Client: The target is a DUF4160 domain-containing protein from Campylobacterota: MPEISRFYRIRITIYFDDHPPSHFHAQYAEHEALFSIKDGEMTNGNLPNTAKKLVKKWYKLQKENILNAWEHIQNDEVFEKVPPLD

The starting minibinder is: SMTRIEFLRQLLDALEREGTIPEHLLDIFLNGGNFEPEPGERSSEAARRARIDASNDRIVDAMVGGKRAAIEAVRRVLAEVQAAVAAAANQ

Modelled complex:
Amino acid sequence: MPEISRFYRIRITIYFDDHPPSHFHAQYAEHEALFSIKDGEMTNGNLPNTAKKLVKKWYKLQKENILNAWEHIQNDEVFEKVPPLD
Amino acid sequence: SMTRIEFLRQLLDALEREGTIPEHLLDIFLNGGNFEPEPGERSSEAARRARIDASNDRIVDAMVGGKRAAIEAVRRVLAEVQAAVAAAANQ
Repeated sequence: MPEISRFYRIRITIYFDDHPPSHFHAQYAEHEALFSIKDGEMTNGNLPNTAKKLVKKWYKLQKENILNAWEHIQNDEVFEKVPPLD
Repeated sequence: SMTRIEFLRQLLDALEREGTIPEHLLDIFLNGGNFEPEPGERSSEAARRARIDASNDRIVDAMVGGKRAAIEAVRRVLAEVQAAVAAAANQ
């Protein structure tokens, strides 16, 4: 399960062999949530409020890089890590 | 448990001195901050919660802009909370 980014103790991953619609996972402590790459909305699971806001802000900055990583991972290709929030 | 002023002071010190946020402060912040009321505070729980949420949003926005912006936002929020507590103590 490749980690594509990490910031403020939030881990972002994309699974291999995933089916549309495209999504990424965000993990913080015992929490895990899925986010749509199409619109950046949380679709499943839960995160504490501030963590969720940080993921959404990161998504807005990095949407194209996230989609590229998703496409590469689904095609079993080398992907580039997505820049974190700093 | 800590007050909001105690949290903001520790957060500011960590950002200025270390350049990073220690794990326990980051956990408090990411979970929204469940602080004890300041000594002498008379605000309702709902009003206090709303102010904490609004200032957390300001700090989150500043964090996207980098360390210097984050420090400025935390410093500004701390000053506002300290002033509000001082004003309440004069009543």

Consultant: Every structure and outcome here comes from a computed prediction, not a measurement.

Client: How does the binder's F29D variant bind compared with the starting design?

Consultant: It is predicted to bind far more weakly. Phe29, in helix 2, rests against target Thr50 and makes a backbone hydrogen bond with it. With aspartate, no reliable binding arrangement emerges, suggesting that a small charged group cannot replace the nonpolar ring.

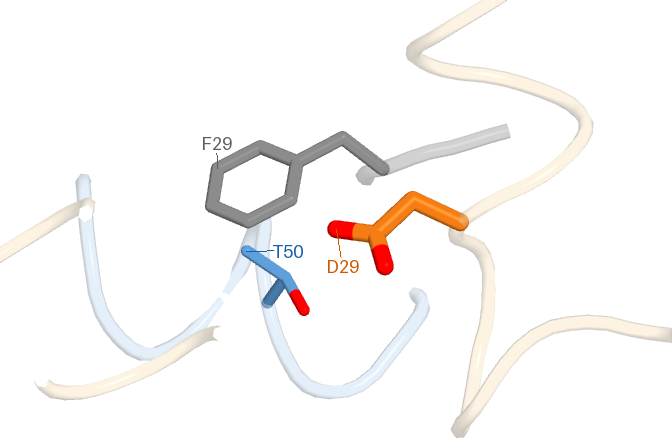
F29D is overlaid on the earlier design's pose beside target Thr50, with the old side chain gray, the new one orange and the target blue. In every panel, a dashed line is a polar contact in that particular model; the text goes by what most predictions agree on, which may be fewer bonds.

Client: What is the expected outcome of V60Y?

Consultant: Probably greatly diminished binding. Val60, in helix 3, sits against target Leu54 and Lys57. The tyrosine design has no dependable placement, perhaps because the ring overfills a space suited to valine.

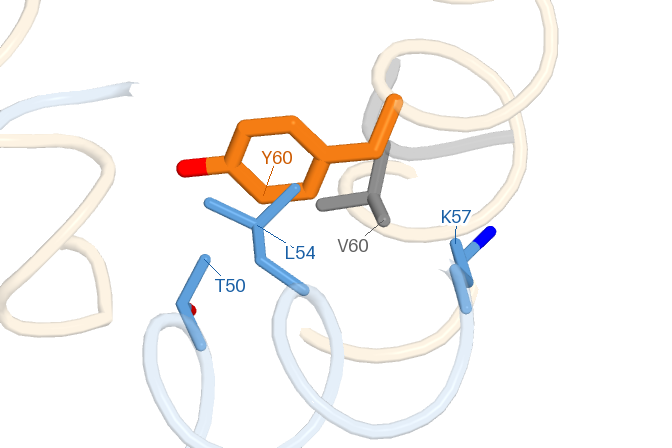
V60Y is shown with target Thr50, Leu54 and Lys57.

Client: If G32D were made, would binding suffer?

Consultant: No, predicted binding improves, and this design becomes the running best. Gly32, in a binder loop, only grazes target Thr50. Aspartate lies against target Asn49, hydrogen-bonds to the backbones of Asn49 and Thr50, and makes a further bond to Thr50. Binder Asn56 also gains a hydrogen bond to Thr50. A carboxylate is a good partner for backbone NH groups, which plausibly explains the gain.

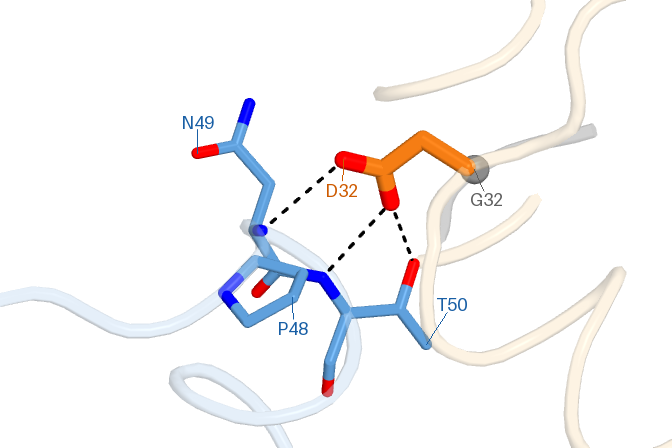
G32D is shown with target Pro48, Asn49 and Thr50.

Client: Is binding lost with D32F?

Consultant: Yes, modelled binding declines, so Asp32 stays. Phenylalanine gives up the hydrogen bonds to target Asn49 and Thr50 and scarcely reaches Thr50. This spot seems to reward polar bonding over bulk.

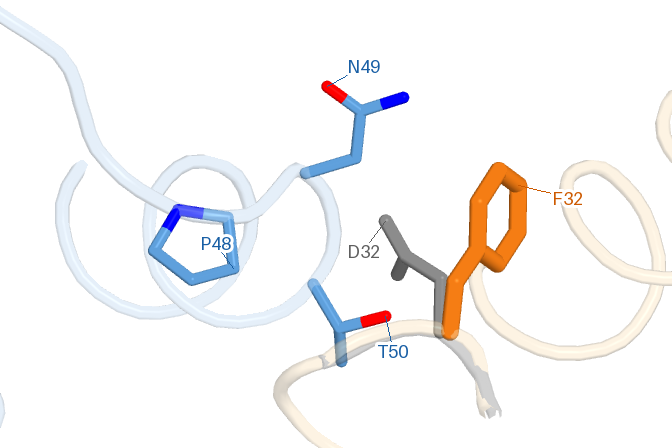
D32F is shown with target Pro48, Asn49 and Thr50.

Client: Do D27Y, F29P and N56Q together improve, impair or maintain binding?

Consultant: They are predicted to impair it severely. Binder Asp27 normally forms a salt bridge with target Arg9 and a hydrogen bond with target Tyr28, while Phe29 and Asn56 engage target Thr50. The variant yields no trustworthy complex. Proline may disrupt helix 2, but no single replacement can be blamed.

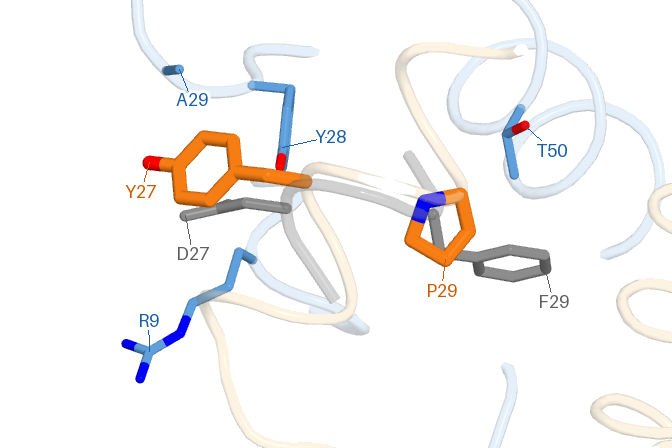
D27Y and F29P are shown with target Arg9, Tyr28, Ala29 and Thr50.

Client: Is N56L harmful or helpful?

Consultant: Neither, by the prediction, so the running best stands. Leucine, in helix 3, loses the hydrogen bond to target Thr50 and hardly meets that residue. Packing shifts elsewhere: binder Asp32 picks up target Pro48, for example, while Leu30 leaves Thr50. The lost bond seems dispensable or compensated.

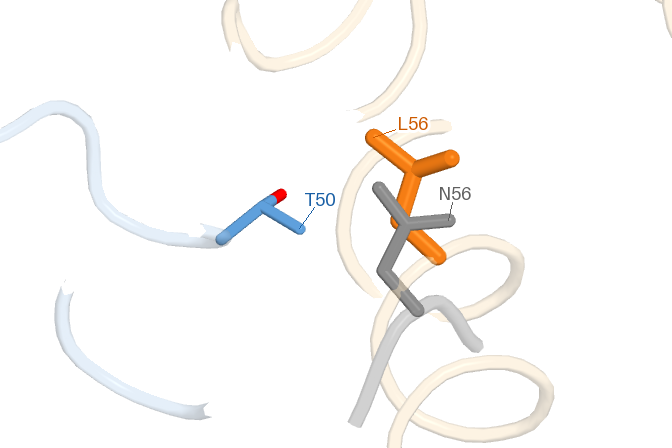
N56L is shown with target Thr50.

Client: How does the D27N variant bind compared with the running best?

Consultant: It is expected to bind about equally well, and Asp27 is kept. Asparagine preserves the hydrogen bond to target Tyr28 but drops the salt bridge to target Arg9, so the charge here appears optional.

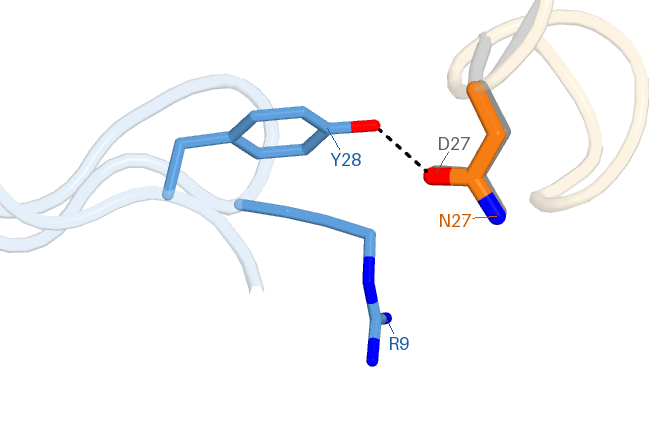
D27N is shown with target Arg9 and Tyr28.

Client: What is the expected outcome of E23D, D57P and D61Q together?

Consultant: Probably diminished binding. Asp23 keeps Glu23's packing and salt bridge with target Arg9. Pro57 loses Asp57's salt bridge to target Lys53, and Gln61 trades a salt bridge with target Lys57 for a hydrogen bond. Weaker charge pairing or proline strain in helix 3 could be responsible, but the effects aren't separated.

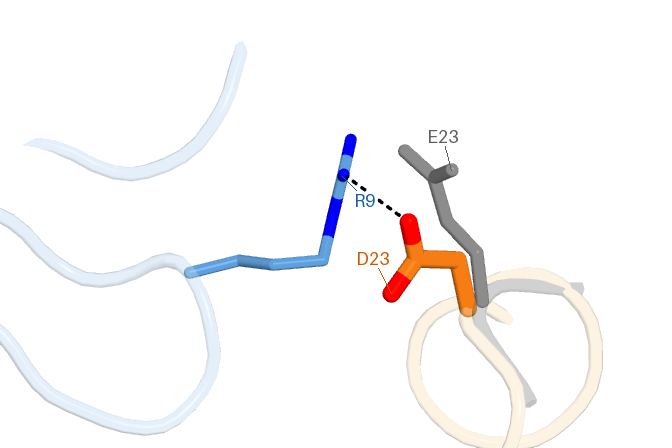
E23D is shown with target Arg9.

Client: If A70L were made, would binding suffer?

Consultant: No, computed binding improves, and A70L joins G32D in the running best. Neither alanine nor leucine at this helix 4 position touches the target consistently, so contacts don't explain the gain. Leucine might steady the binder's own fold.

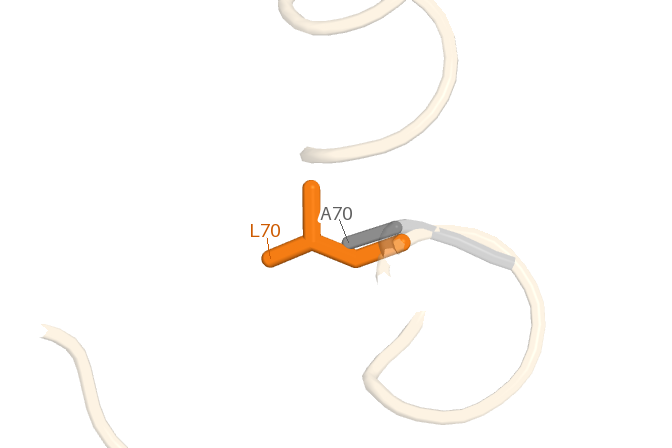
A70L is shown with no target residue near enough to draw.

Client: Is binding lost with F29Y?

Consultant: Yes, predicted binding falls sharply. Tyrosine only adds a hydroxyl to the ring that meets target Thr50, yet the binder no longer docks convincingly. Together with F29D, this suggests a snug site that tolerates polar groups poorly.

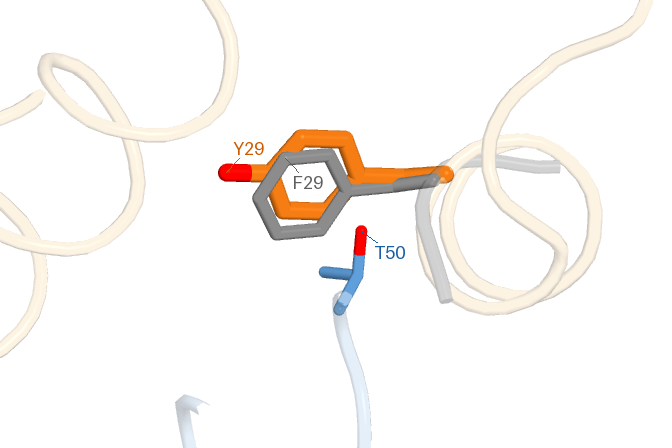
F29Y is shown with target Thr50.

Client: Do L26V, L30K and N56R together improve, impair or maintain binding?

Consultant: They are expected to impair it greatly. In the running best, Leu26 lies against target Tyr8 and Arg9, Leu30 against target Tyr28, Thr50, Ala51 and Leu54, and Asn56 bonds to Thr50. The variant's placement is uncertain. Losing nonpolar packing while adding positive charge near a lysine-rich surface may be the cause, though no replacement is isolated.

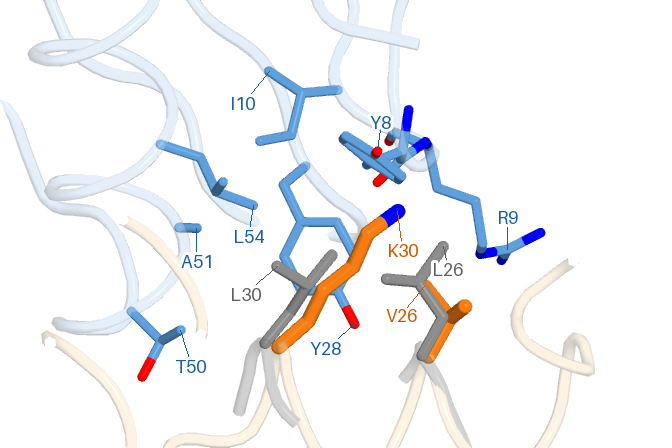
L30K and L26V are overlaid on the earlier design's pose with target Tyr8, Arg9, Ile10, Tyr28, Thr50, Ala51 and Leu54.

Client: Is L26W harmful or helpful?

Consultant: Very harmful, according to the prediction. Tryptophan still meets target Tyr8 but loses leucine's contact with target Arg9, and a backbone hydrogen bond between binder Asp53 and target Lys53 disappears. The large ring may keep helix 2 from seating properly.

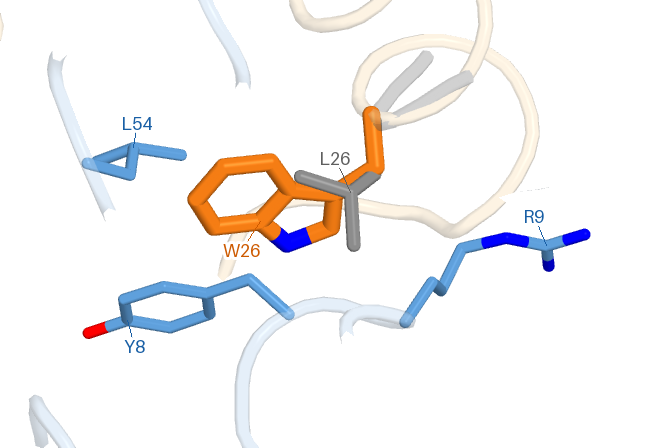
L26W is shown with target Tyr8, Arg9 and Leu54.

Client: How does the L30F variant bind compared with the running best?

Consultant: Its modelled binding is about the same, so Leu30 remains. Phenylalanine keeps leucine's partners and adds target Ile10 and Pro48, while binder Ile21 and Met63 gain contacts with target Tyr8. However, binder Asp27 loses its salt bridge to target Arg9, and binder Asn31 lets go of target Tyr28. The gains and losses may cancel.

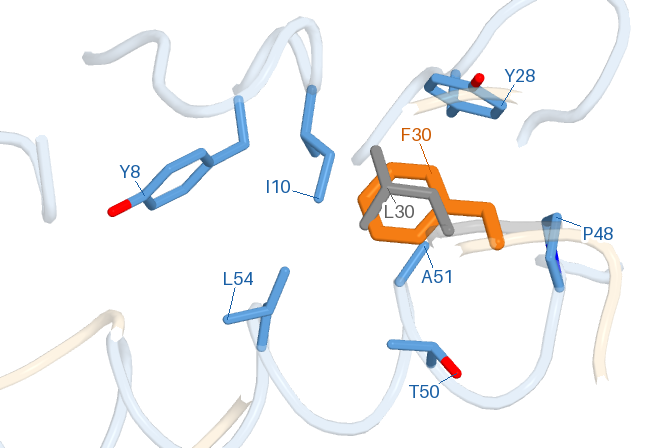
L30F is shown with target Tyr8, Ile10, Tyr28, Pro48, Thr50, Ala51 and Leu54.

Client: What is the expected outcome of L26M, F29W and D32A together?

Consultant: Probably much diminished binding. Met26 keeps target Tyr8 but loses Arg9. Trp29 retains the contacts with target Thr50 and adds Leu54. Ala32 forfeits aspartate's hydrogen bonds and its packing against target Pro48 and Asn49. Binder Asp53 also loses its backbone bond to target Lys53. The losses echo L26W and D32F, but each replacement's share is unknown.

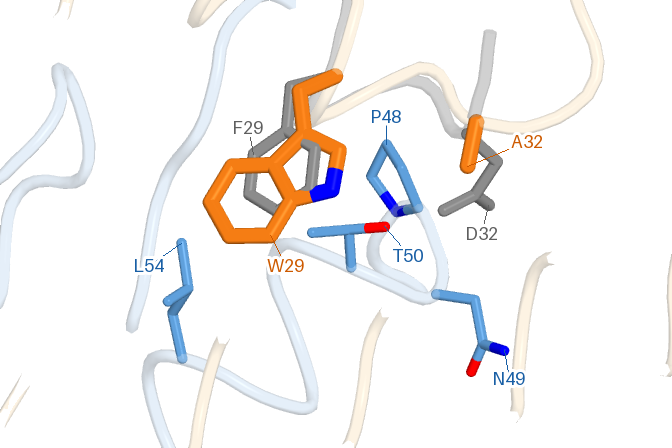
D32A and F29W are shown with target Pro48, Asn49, Thr50 and Leu54.

Client: If D32R, N56Y and D61Y were made, would binding suffer?

Consultant: Yes, predicted binding suffers badly, and no credible complex emerges. The replacements remove Asp32, which bonds to target Asn49 and Thr50; Asn56, which bonds to Thr50; and Asp61, which pairs with target Lys57. Bulkier, less acidic side chains probably suit this basic surface poorly.

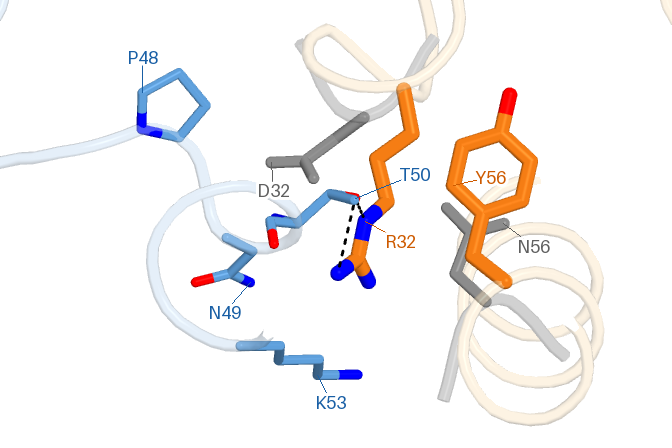
D32R and N56Y are shown with target Pro48, Asn49, Thr50 and Lys53.

Client: Is binding lost with F7W, S55V and N56L together?

Consultant: No, a large gain is predicted, and all three enter the running best. Binder positions 7, in helix 1, and 55, in helix 3, have no lasting target contact before or after. Leu56 gives up the hydrogen bond to target Thr50, binder Leu30 loses target Thr50 and Leu54, and binder Asp53 loses its backbone bond to target Lys53. These contacts don't explain the gain. Since N56L alone is neutral in an earlier design, the other replacements or the combination may help, perhaps through packing within the binder.

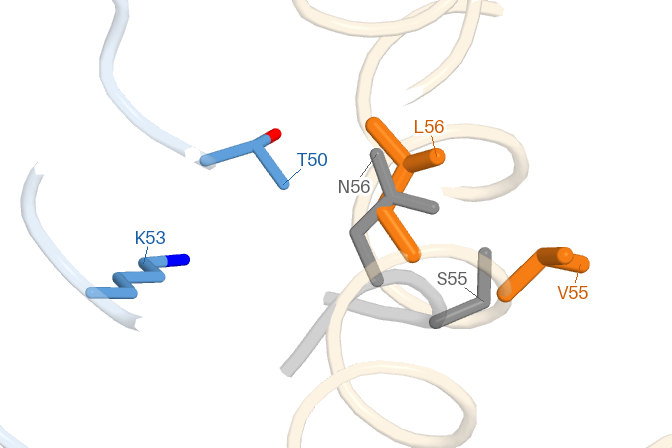
N56L and S55V are shown with target Thr50 and Lys53.

Client: Which design is best overall?

Consultant: The one carrying F7W, G32D, S55V, N56L and A70L. It has a confidently modelled interface and far better predicted binding than the start: SMTRIEWLRQLLDALEREGTIPEHLLDIFLNDGNFEPEPGERSSEAARRARIDAVLDRIVDAMVGGKRALIEAVRRVLAEVQAAVAAAANQ

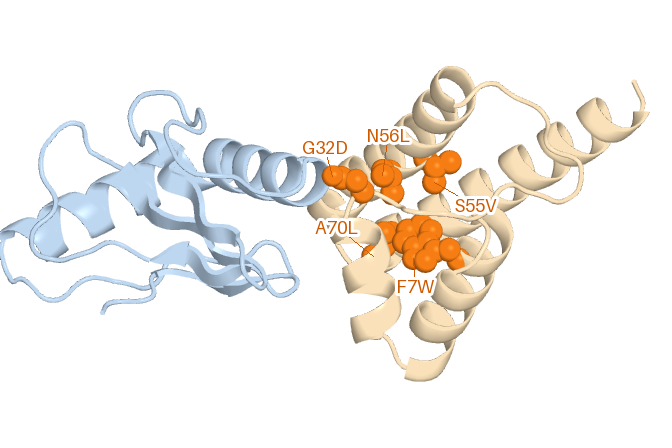
The whole final complex shows the target in pale blue and the binder in pale orange, with side chains that differ from the start as orange spheres.

Client: What does this target want from a binder?

Consultant: The predictions favor a closely fitted nonpolar center: binder Leu26 against target Tyr8 and Arg9, Phe29 against Thr50, leucine or phenylalanine at 30 against Tyr28 and Ala51, and compact Val60 against Leu54 and Lys57. Binder Met63 and Val64 extend that patch, though neither is varied.

Around it, they favor Asp32 bonding to target Asn49 and Thr50, and aspartate or asparagine at 27 bonding to target Tyr28. Acidic residues at binder 23, 57 and 61 pair with target Arg9, Lys53 and Lys57, although their individual value is untested. Larger nonpolar residues away from the interface, such as Leu70, can also help.

They disfavor polar groups at 29, large rings at 26 or 60, and losing Asp32. Less certainly, because these appear only in combinations, they disfavor prolines in the contacting helices and added positive charge.